# Fitting an antibody to an acidic patch on a glutaredoxin

A surface rich in carboxylates and exposed backbone is comfortable in water, and any binder that covers it must make up for the hydrogen bonds it displaces. That is the problem posed by this site on a glutaredoxin family protein from Allobacillus, where acidic and polar groups mingle with a few hydrophobic side chains. The structures and binding outcomes here all come from computation, and none is measured.

The target sequence is: MEVNILEQYDIVVYTSDNCQRSKDLLQWLDHHQLDYKEKNITADRDYLVELQDIGQFGTPTTFVGSQAILGFQPLRLKQELNLF

The starting binder is an antibody Fv: VH: EVQLVQSGAEVKKPGASVKVSCKASGYPFLYSYAHWVRQAPGQGLEWIGGIGTLRRVKKYRRKFQGRVTMTADTSTSTVYMELSSLRSEDTAVYYCTRLRQRGDLDFLDYWGQGTLVTVSS VL: DVQVTQSPSSLSASVGDRVTITCRSSQSLLNSSGDNLLSWYLHKPGKAPQLLIYGASNLQSGVPDRFSGSGSGTDFTLTISSLQPEDFATYYCLQTYKEPLTFGQGTKVEIK

Predicted structure:
Amino acid sequence: MEVNILEQYDIVVYTSDNCQRSKDLLQWLDHHQLDYKEKNITADRDYLVELQDIGQFGTPTTFVGSQAILGFQPLRLKQELNLF
Amino acid sequence: EVQLVQSGAEVKKPGASVKVSCKASGYPFLYSYAHWVRQAPGQGLEWIGGIGTLRRVKKYRRKFQGRVTMTADTSTSTVYMELSSLRSEDTAVYYCTRLRQRGDLDFLDYWGQGTLVTVSS
Amino acid sequence: DVQVTQSPSSLSASVGDRVTITCRSSQSLLNSSGDNLLSWYLHKPGKAPQLLIYGASNLQSGVPDRFSGSGSGTDFTLTISSLQPEDFATYYCLQTYKEPLTFGQGTKVEIK
């Protein structure tokens, strides 16, 4: 397992290939200049297992700390991230 | 537009402390990472450390451990670096900079204007 | 600590020249996602450093396309395809793969 500097990500997103909502989410995060870790389940099946083990069923799924946001929900993202 | 605005130049005597401020604007401060880099006269760039603004996780280069303290004030979107027990070799321009994390990439994309700290007797 | 070493330490060039600077790391900077955690910076006296390239080869927004980066693992190259007057500066590579973050020693590009 490689080690990135500041391994503790406040925002973690699970994405998949050929998923428009995943693309929209990443564009939204980039637009708001938010830092995030991307876990693409198409690229690495261990990320799919990880997502299933924590009880989530699809992509995109965003974790802000322990809070899970299913799909692309800009209003809920703004609320959880205090971007008002 | 992203801006990092630092406090003004400081002149200190050996043994004193200095606290440099860096006020951020144009991005979500609370979920960000601020780092400090310095350049002594005639030298290259040297990483000092960084702080995550939400959980206040701090990482310091070993040579500064025990002399450096980094803090963040979310109400003013300001990060601080305090360096104590100053020596003449601490004379440098100190930069705050933003560590950007995008997916698996880390990089220092925006920088403050720099703060000259001069340590002389 | 990860060491990154630049070559050359300095060079003299004329406007319009192609300039190549190398950065060699003491260990691979390639992560499991296939990203290289190396970035390039330009620094002029009296000014803040400026990000040019991140992830070894991605051009930062607003940076002219005469700048390009290449390489993977331990060997990286910054290329300026046609040197301009504003490009006379000191260039630094930075690894962000492992703490402490470490810069190369710098490459000073001077007018011939």
């Amino acid at each position: 397992m490689e080690v990135n500097i500041l391994e503790q990500y406040d925002i973690v997103v699970y994405t998949s290939d050929n998923c428009q909502r995943s693309k929209d989410l990443l564009q939204w995060l980039d637009h708001h200049q938010l830092d995030y870790k991307e876990k693409n389940i198409t690229a690495d099946r261990d990320y799919l297992v990880e997502l299933q083990d924590i009880g989530q069923f699809g992509t995109p799924t965003t974790f802000v700390g322990s809070q899970a946001i299913l799909g692309f929900q800009p209003l809920r993202l703004k609320q959880e991230l205090n971007l008002f | 537009e992203v801006q990092l605005v630092q406090s003004g130049a400081e002149v200190k005597k050996p043994g004193a402390s200095v606290k440099v401020s860096c006020k951020a604007s144009g991005y979500p401060f609370l979920y960000s990472y601020a780092h400090w880099v310095r350049q002594a006269p005639g030298q290259g760039l040297e990483w000092i450390g960084g702080i995550g603004t939400l959980r206040r996780v701090k990482k310091y280069r070993r040579k500064f451990q025990g002399r450096v303290t980094m803090t963040a004030d979310t109400s003013t979107s300001t990060v601080y670096m305090e360096l104590s027990s100053l020596r003449s070799e601490d004379t440098a321009v100190y930069y705050c900079t933003r560590l950007r994390q995008r997916g698996d990439l880390d990089f220092l994309d925006y920088w403050g204007q720099g703060t000259l700290v001069t340590v002389s007797s | 600590d990860v060491q990154v070493t630049q070559s050359p330490s300095s060079l003299s060039a004329s406007v319009g020249d192609r300039v190549t600077i190398t950065c060699r790391s003491s260990q691979s900077l390639l992560n499991s996602s296939g990203d290289n955690l190396l970035s390039w910076y330009l620094h002029k006296p009296g000014k803040a450093p400026q990000l040019l390239i991140y992830g070894a080869s991605n051009l930062q927004s607003g940076v002219p396309d005469r700048f390009s980066g290449s390489g993977s693992g331990t060997d990286f190259t910054l290329t300026i395809s046609s040197l301009q007057p504003e490009d006379f500066a000191t260039y630094y590579c930075l690894q962000t793969y492992k703490e402490p973050l470490t810069f190369g020693q710098g490459t000073k590009v001077e007018i011939k």

Antibody residues carry the prefix H: for the heavy chain or L: for the light chain, and unprefixed residues belong to the target. Numbering runs sequentially along each chain rather than following an antibody scheme.

At the start, the heavy chain's third binding loop, CDR-H3, lies against the target from Asp30 to Lys37. CDR-H1 covers Gln33 and Leu81, CDR-H2 reaches Gln8 and Asp10, and the light chain meets the target's N-terminal segment. Each mutant is built on and compared with the template, meaning the best design so far.

1. What happens on changing H: leucine 54 to alanine? The mutant is expected to be a weaker binder, so the template stays. In CDR-H2, H:Leu54 rests against the target's Asp10, and alanine's single methyl group probably cannot cover the same surface. That remains an inference, because the mutant cannot be placed reliably on the target.

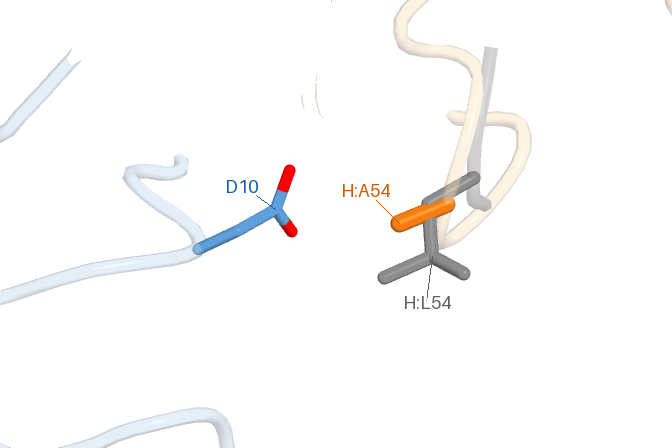
The change of H: leucine 54 to alanine, with the old side chain in gray, the new one in orange and the target's Asp10 in blue. Here and below, any dashes link polar atoms that lie close in one sampled model; the discussion ignores those that don't recur across predictions.

2. How does the design fare with H: arginine 55 to asparagine and L: glutamate 99 to tyrosine? It is inferior by the score, and neither change is kept. In the template, H:Arg55 of CDR-H2 forms a salt bridge with Asp10, while L:Glu99 of CDR-L3 lies against Ile5. A short, neutral asparagine cannot supply that charge pairing, but with two changes and no trustworthy structure, the loss cannot be assigned to either.

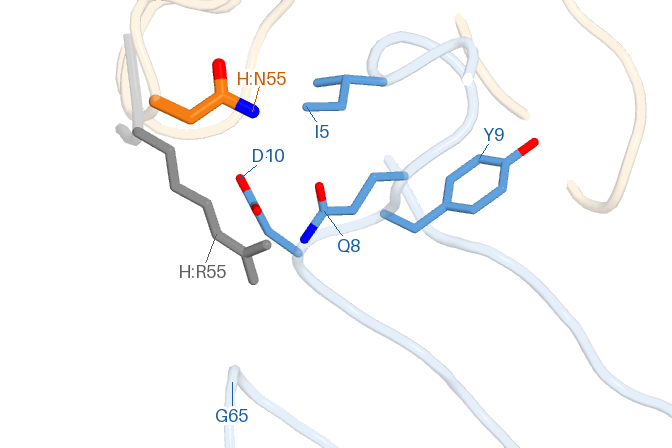
The change of H: arginine 55 to asparagine, shown with the target's Gln8, Tyr9 and Asp10.

3. What about H: leucine 54 to isoleucine together with H: arginine 55 to leucine? A weaker binder is expected, and the template is unchanged. Both original residues contact Asp10, and the mutant offers that carboxylate only hydrocarbon at these positions. This seems a poor chemical match, although the modelled complex is too uncertain to show where the new side chains go.

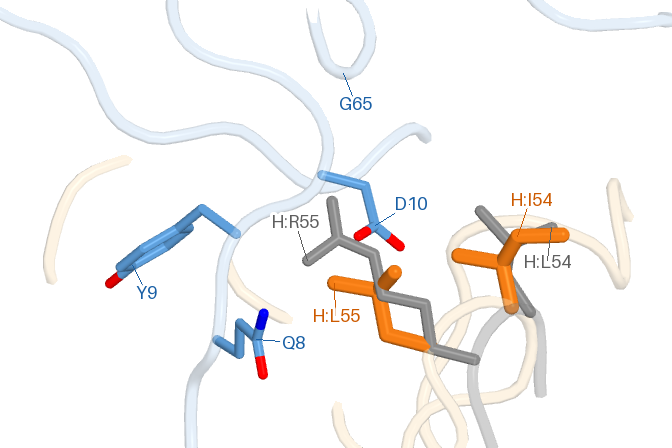
The changes of H: leucine 54 to isoleucine and H: arginine 55 to leucine, shown with the target's Gln8, Tyr9 and Asp10.

4. What does changing H: glutamine 101 to lysine do? This mutant is expected to be a far stronger binder and becomes the template. In CDR-H3, the glutamine side chain hydrogen bonds to the backbone of Leu6, whereas lysine reaches the backbones of Ile5, Leu6 and Gln8. It also preserves the packing against Tyr9 and Asp35 and the main-chain bonds to Asp35 and Tyr36. The likely explanation is that this target loop offers a cluster of carbonyl oxygens, well suited to an ammonium group on a long, flexible stalk. Nearby, H:Tyr33 gains a hydrogen bond to Asp10.

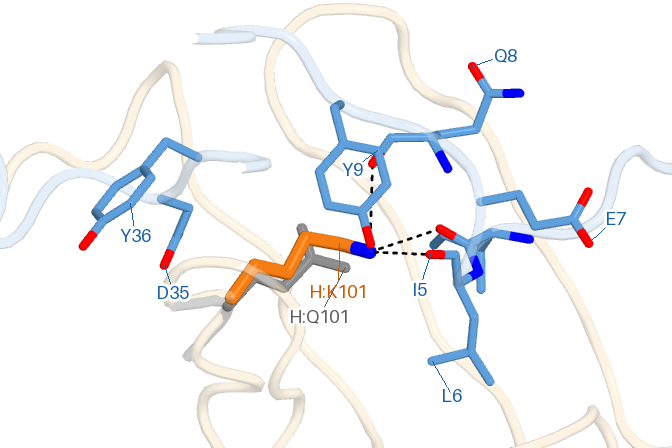
The change of H: glutamine 101 to lysine, shown with the target's Ile5 through Tyr9, Asp35 and Tyr36.

5. What follows from H: threonine 53 to isoleucine plus H: arginine 102 to lysine? The pair is far superior by the score, and both changes enter the template. Position H:53, in CDR-H2, has no lasting contact with the target before or after. In CDR-H3, H:Lys102 keeps the arginine's salt bridge to Asp30 but gives up its packing against Asp30 and Tyr36. These contacts do not explain so large a gain, and neither change can be credited alone.

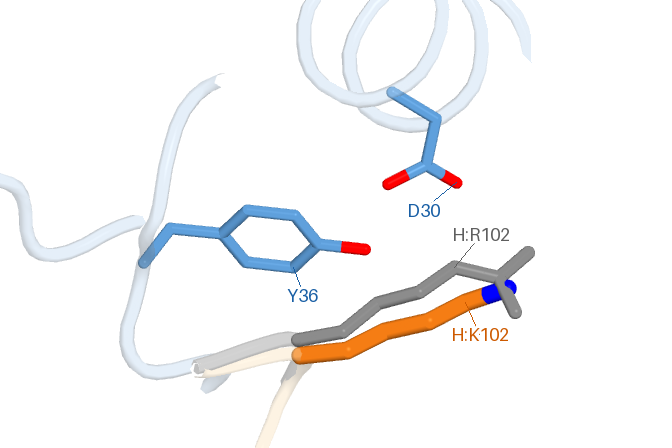
The change of H: arginine 102 to lysine, shown with the target's Asp30 and Tyr36.

6. How does the template respond to H: lysine 101 to leucine? The result is expected to be a much weaker binder and is set aside. Leucine still sits against Tyr9 and Asp35 and retains the main-chain bonds, but its side chain cannot hydrogen bond to Ile5, Leu6 or Gln8. The antibody also shifts on the target, losing contacts that include H:Lys59 with Ile5. Filling this space is apparently no substitute for satisfying the backbone around it.

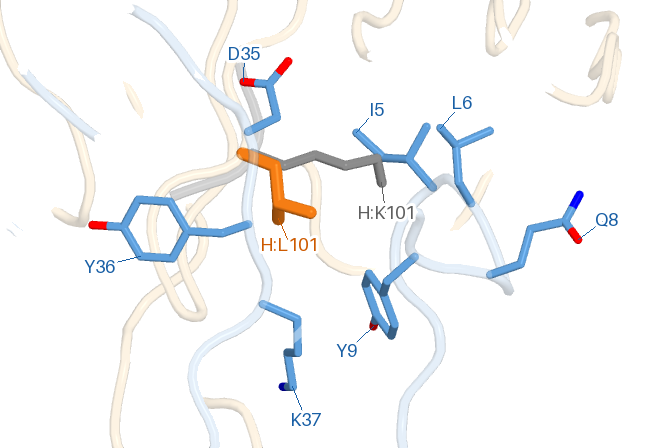
The change of H: lysine 101 to leucine, shown with the target's Ile5, Leu6, Gln8, Tyr9, Asp35 and Tyr36.

7. Where do H: lysine 101 to histidine and H: aspartate 106 to isoleucine leave the design? They leave it far inferior by the score, so both are dropped. Histidine bonds to the Leu6 backbone and to Asp35 but misses Ile5 and Gln8, while position H:106 touches Leu6 with either side chain. The salt bridge from H:Arg100 to Asp35 also disappears. A shorter, mostly neutral ring is plausibly a poor stand-in for lysine, though the second change may contribute.

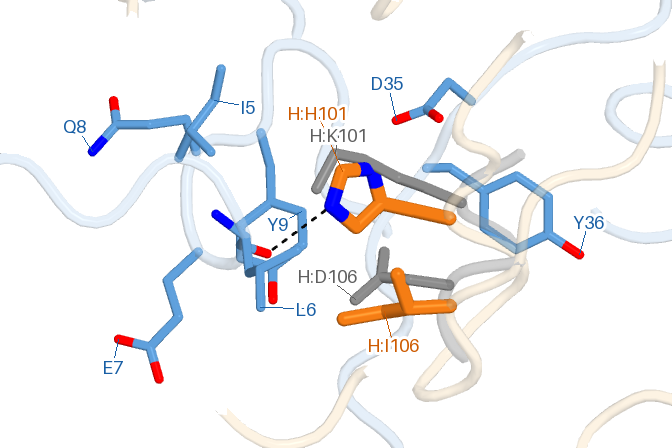
The changes of H: lysine 101 to histidine and H: aspartate 106 to isoleucine, shown with the target's Ile5 through Tyr9, Asp35 and Tyr36.

8. What is the effect of H: tyrosine 31 to isoleucine with L: glutamate 99 to asparagine? Binding is expected to be far weaker, and the template stands. In the template, H:Tyr31 of CDR-H1 leans on Leu81 and hydrogen bonds to its backbone. L:Glu99 now lies along Asn4, Ile5 and Leu6, bonding to the backbone of the latter two. Isoleucine lacks tyrosine's hydroxyl and asparagine lacks glutamate's reach and charge, so either site could suffer, but there is no dependable mutant structure to consult.

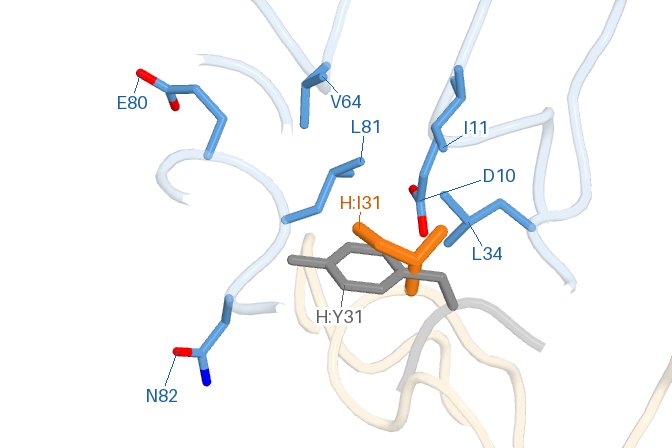
The change of H: tyrosine 31 to isoleucine, shown with the target's Asp10, Leu34, Val64 and Leu81.

9. What comes of changing H: aspartate 104 to serine? The mutant is superior by the score and takes over as the template. The aspartate, in CDR-H3, forms a salt bridge with Lys37, which serine only grazes. However, neighboring H:Gly103 gains a backbone-to-backbone hydrogen bond with Glu38, and H:Tyr33 settles against Gln8. An exposed salt bridge is often worth little, and a small neutral residue may let the loop lie better along this acidic target.

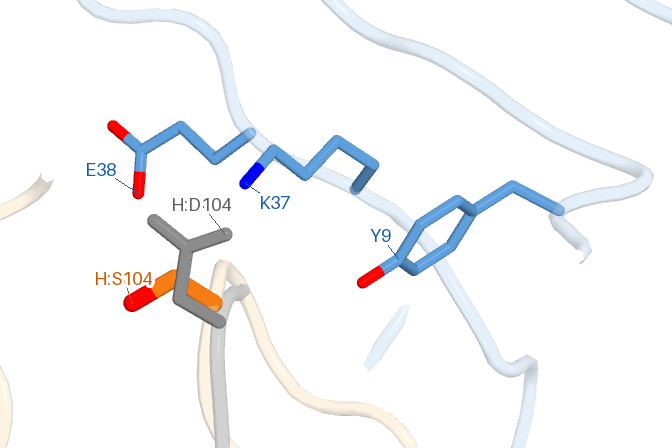
The change of H: aspartate 104 to serine, shown with the target's Tyr9, Lys37 and Glu38.

10. How does H: tyrosine 33 to aspartate compare? It is about level by the score, so the tyrosine stays. This CDR-H1 residue touches Ile5, Gln8 and Asp35 and hydrogen bonds with Gln8 and Asp10, while aspartate keeps only the Ile5 contact. H:Lys101 also loses its bond to Leu6. New contacts from H:Tyr31 to Asp10, Leu34 and the Leu81 backbone may compensate, which suggests that even a well-connected residue can be replaceable.

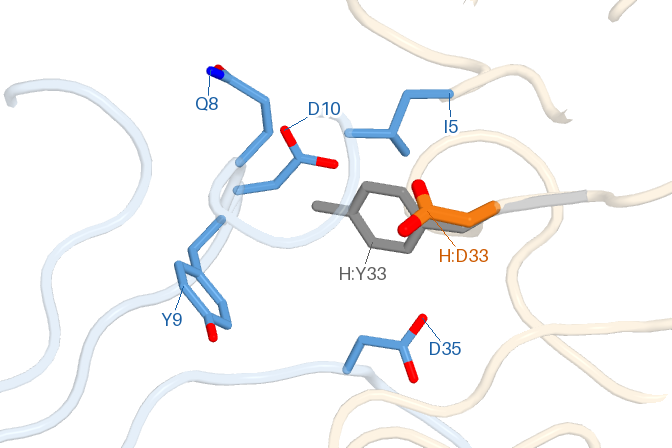
The change of H: tyrosine 33 to aspartate, shown with the target's Ile5, Gln8, Asp10 and Asp35.

11. What happens with H: arginine 98 to asparagine? This mutant is expected to be a weaker binder and is not carried forward. From the base of CDR-H3, arginine hydrogen bonds to Gln33, whereas asparagine makes no persistent contact, probably because it is too short. The framework residue H:Val2 loses touch with Gln33 as well. A new bond from the H:Gly26 backbone to Gln33 does not appear to make up the difference.

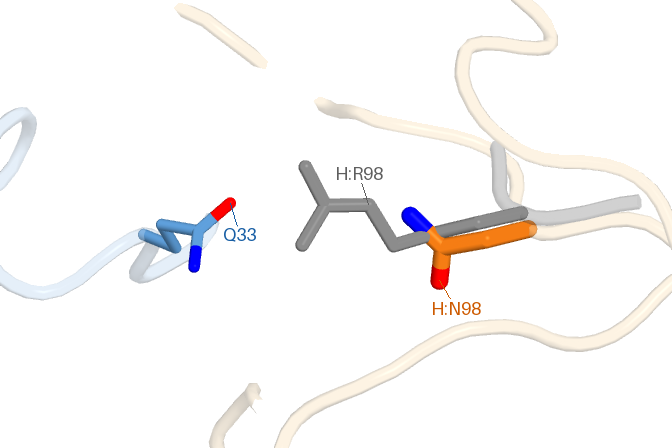
The change of H: arginine 98 to asparagine, shown with the target's Gln33.

12. What do H: tyrosine 31 to phenylalanine and H: lysine 101 to serine do together? By the score the mutant is far inferior, and the template keeps both residues. Phenylalanine maintains the contact with Leu81 and adds one with Val64. Serine preserves the main-chain bonds to Asp35 and Tyr36 but makes none of lysine's bonds to Ile5, Leu6 and Gln8. That loss is the likelier cause, given the other mutants at H:101, although this pairing does not isolate it.

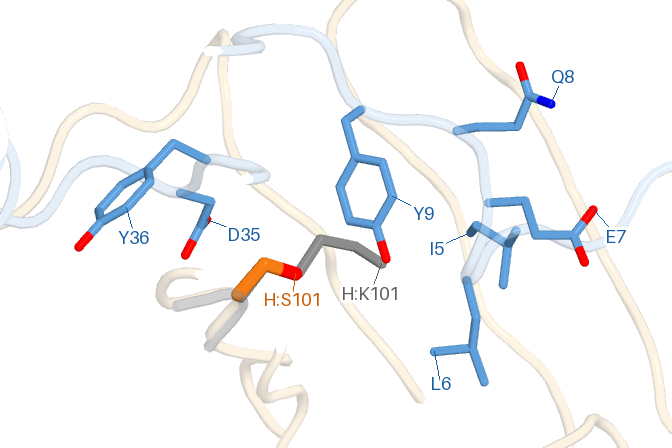
The change of H: lysine 101 to serine, shown with the target's Ile5 through Tyr9, Asp35 and Tyr36.

13. What results from H: lysine 58 to threonine? Expected binding is essentially unchanged, and so the template stays. This CDR-H2 lysine only brushes Val3 and Ile5, and threonine has no regular contact with the target. The position seems too peripheral for this change to matter.

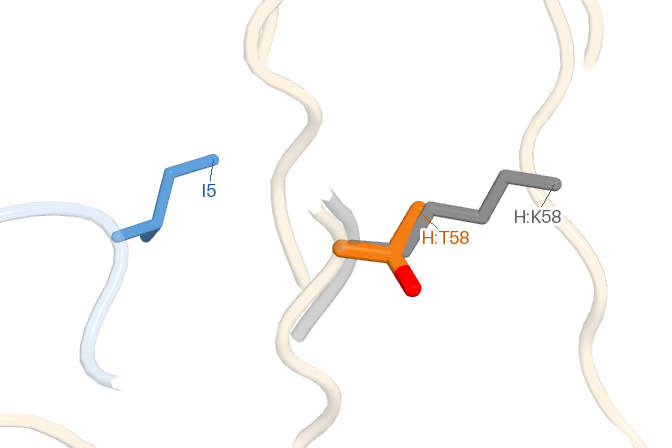
The change of H: lysine 58 to threonine, shown with the target's Ile5.

14. How does the design take H: arginine 55 to valine alongside H: glycine 103 to tyrosine? It is expected to be a far weaker binder, and both changes are discarded. Valine touches Gln8 but gives up arginine's hydrogen bond there and its salt bridge to Asp10. Tyrosine lies against Tyr36, but glycine's backbone bonds to Tyr36 and Glu38 are gone. Glycine may permit a close approach that a bulky residue prevents, though either change could account for the decline.

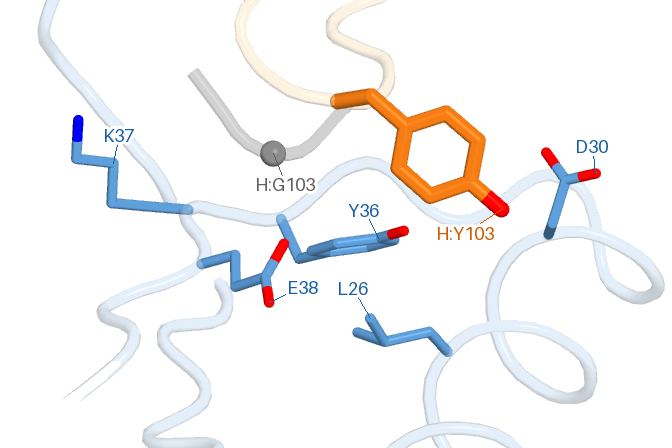
The change of H: glycine 103 to tyrosine, shown with the target's Asp30, Tyr36, Lys37 and Glu38.

15. What does L: serine 33 to glutamine do? The mutant roughly ties with the template by the score and is not adopted. In CDR-L1, serine just skims Lys37 and Tyr47, while the longer glutamine rests on Tyr47 and hydrogen bonds to it. At the rim of the interface, that bond may merely repay the cost of displacing water and ordering a flexible side chain.

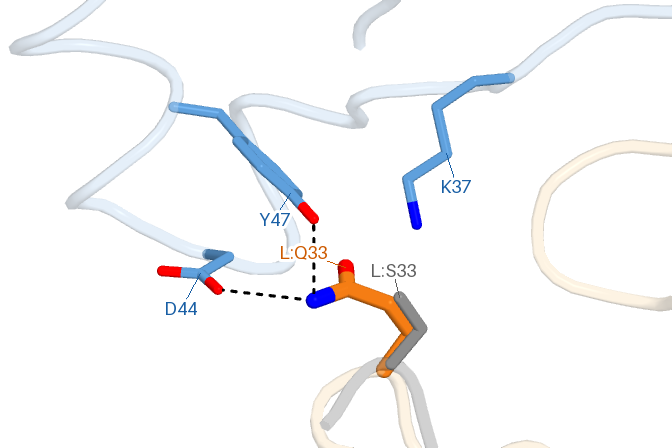
The change of L: serine 33 to glutamine, shown with the target's Lys37, Asp44 and Tyr47.

16. How does H: lysine 101 to leucine fare now that the template carries H:Ser104? It is again far inferior by the score, and lysine stays. As in mutant 6, the main-chain bonds survive, the side-chain bonds to Ile5, Leu6 and Gln8 vanish, and the antibody moves. L:Ser32 picks up a hydrogen bond to Asp44, while H:Tyr33 lets go of Gln8. The same outcome on two templates supports the idea that lysine's charged tip is what counts.

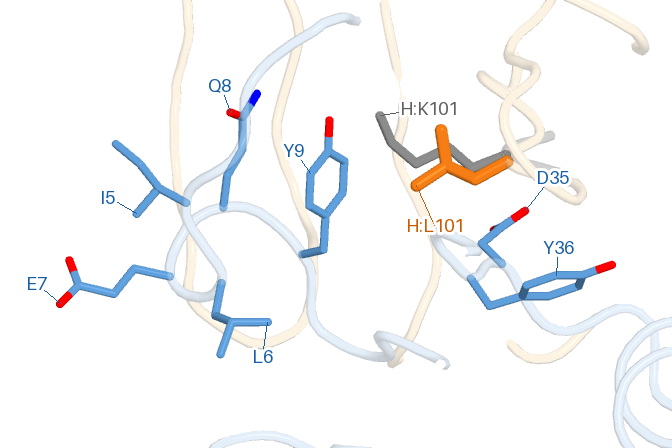
The change of H: lysine 101 to leucine, shown with the target's Ile5 through Tyr9, Asp35 and Tyr36.

The best design overall is mutant 9, which has a confidently modelled interface and is expected to be a far stronger binder than the start. It carries H: threonine 53 to isoleucine, H: glutamine 101 to lysine, H: arginine 102 to lysine and H: aspartate 104 to serine.

Its sequence is: VH: EVQLVQSGAEVKKPGASVKVSCKASGYPFLYSYAHWVRQAPGQGLEWIGGIGILRRVKKYRRKFQGRVTMTADTSTSTVYMELSSLRSEDTAVYYCTRLRKKGSLDFLDYWGQGTLVTVSS VL: DVQVTQSPSSLSASVGDRVTITCRSSQSLLNSSGDNLLSWYLHKPGKAPQLLIYGASNLQSGVPDRFSGSGSGTDFTLTISSLQPEDFATYYCLQTYKEPLTFGQGTKVEIK

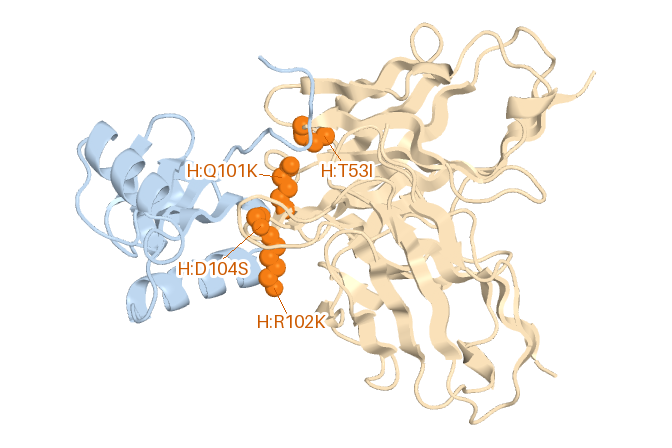
The whole final complex, with the target in pale blue, the binder in pale orange and the side chains that differ from the start as orange spheres.

Against this target, the predictions favor a positively charged CDR-H3 that also satisfies exposed backbone. The clearest preference is for lysine at H:101, long enough to donate hydrogen bonds to Ile5, Leu6 and Gln8. Beside it, H:Arg100 pairs with Asp30 and Asp35, H:Gly103 bonds to the backbone of Tyr36 and Glu38, and neutral serine is preferred to aspartate at H:104. H:Lys102, which also meets Asp30, and H:Ile53 are favored as a pair.

Around that core, the predictions favor a long hydrogen bond donor at H:98 for Gln33 and leucine's bulk at H:54. They also support keeping H:Arg55 by Asp10, H:Tyr31 on Leu81 and L:Glu99 along the N-terminal backbone, though these, like H:Gly103, are changed only in combination. Positions H:33, H:58 and L:33 tolerate the one replacement tried at each. The things to avoid are a short or hydrophobic side chain at H:101 and, more tentatively, bulk at H:103 or the loss of the positive charge facing Asp10.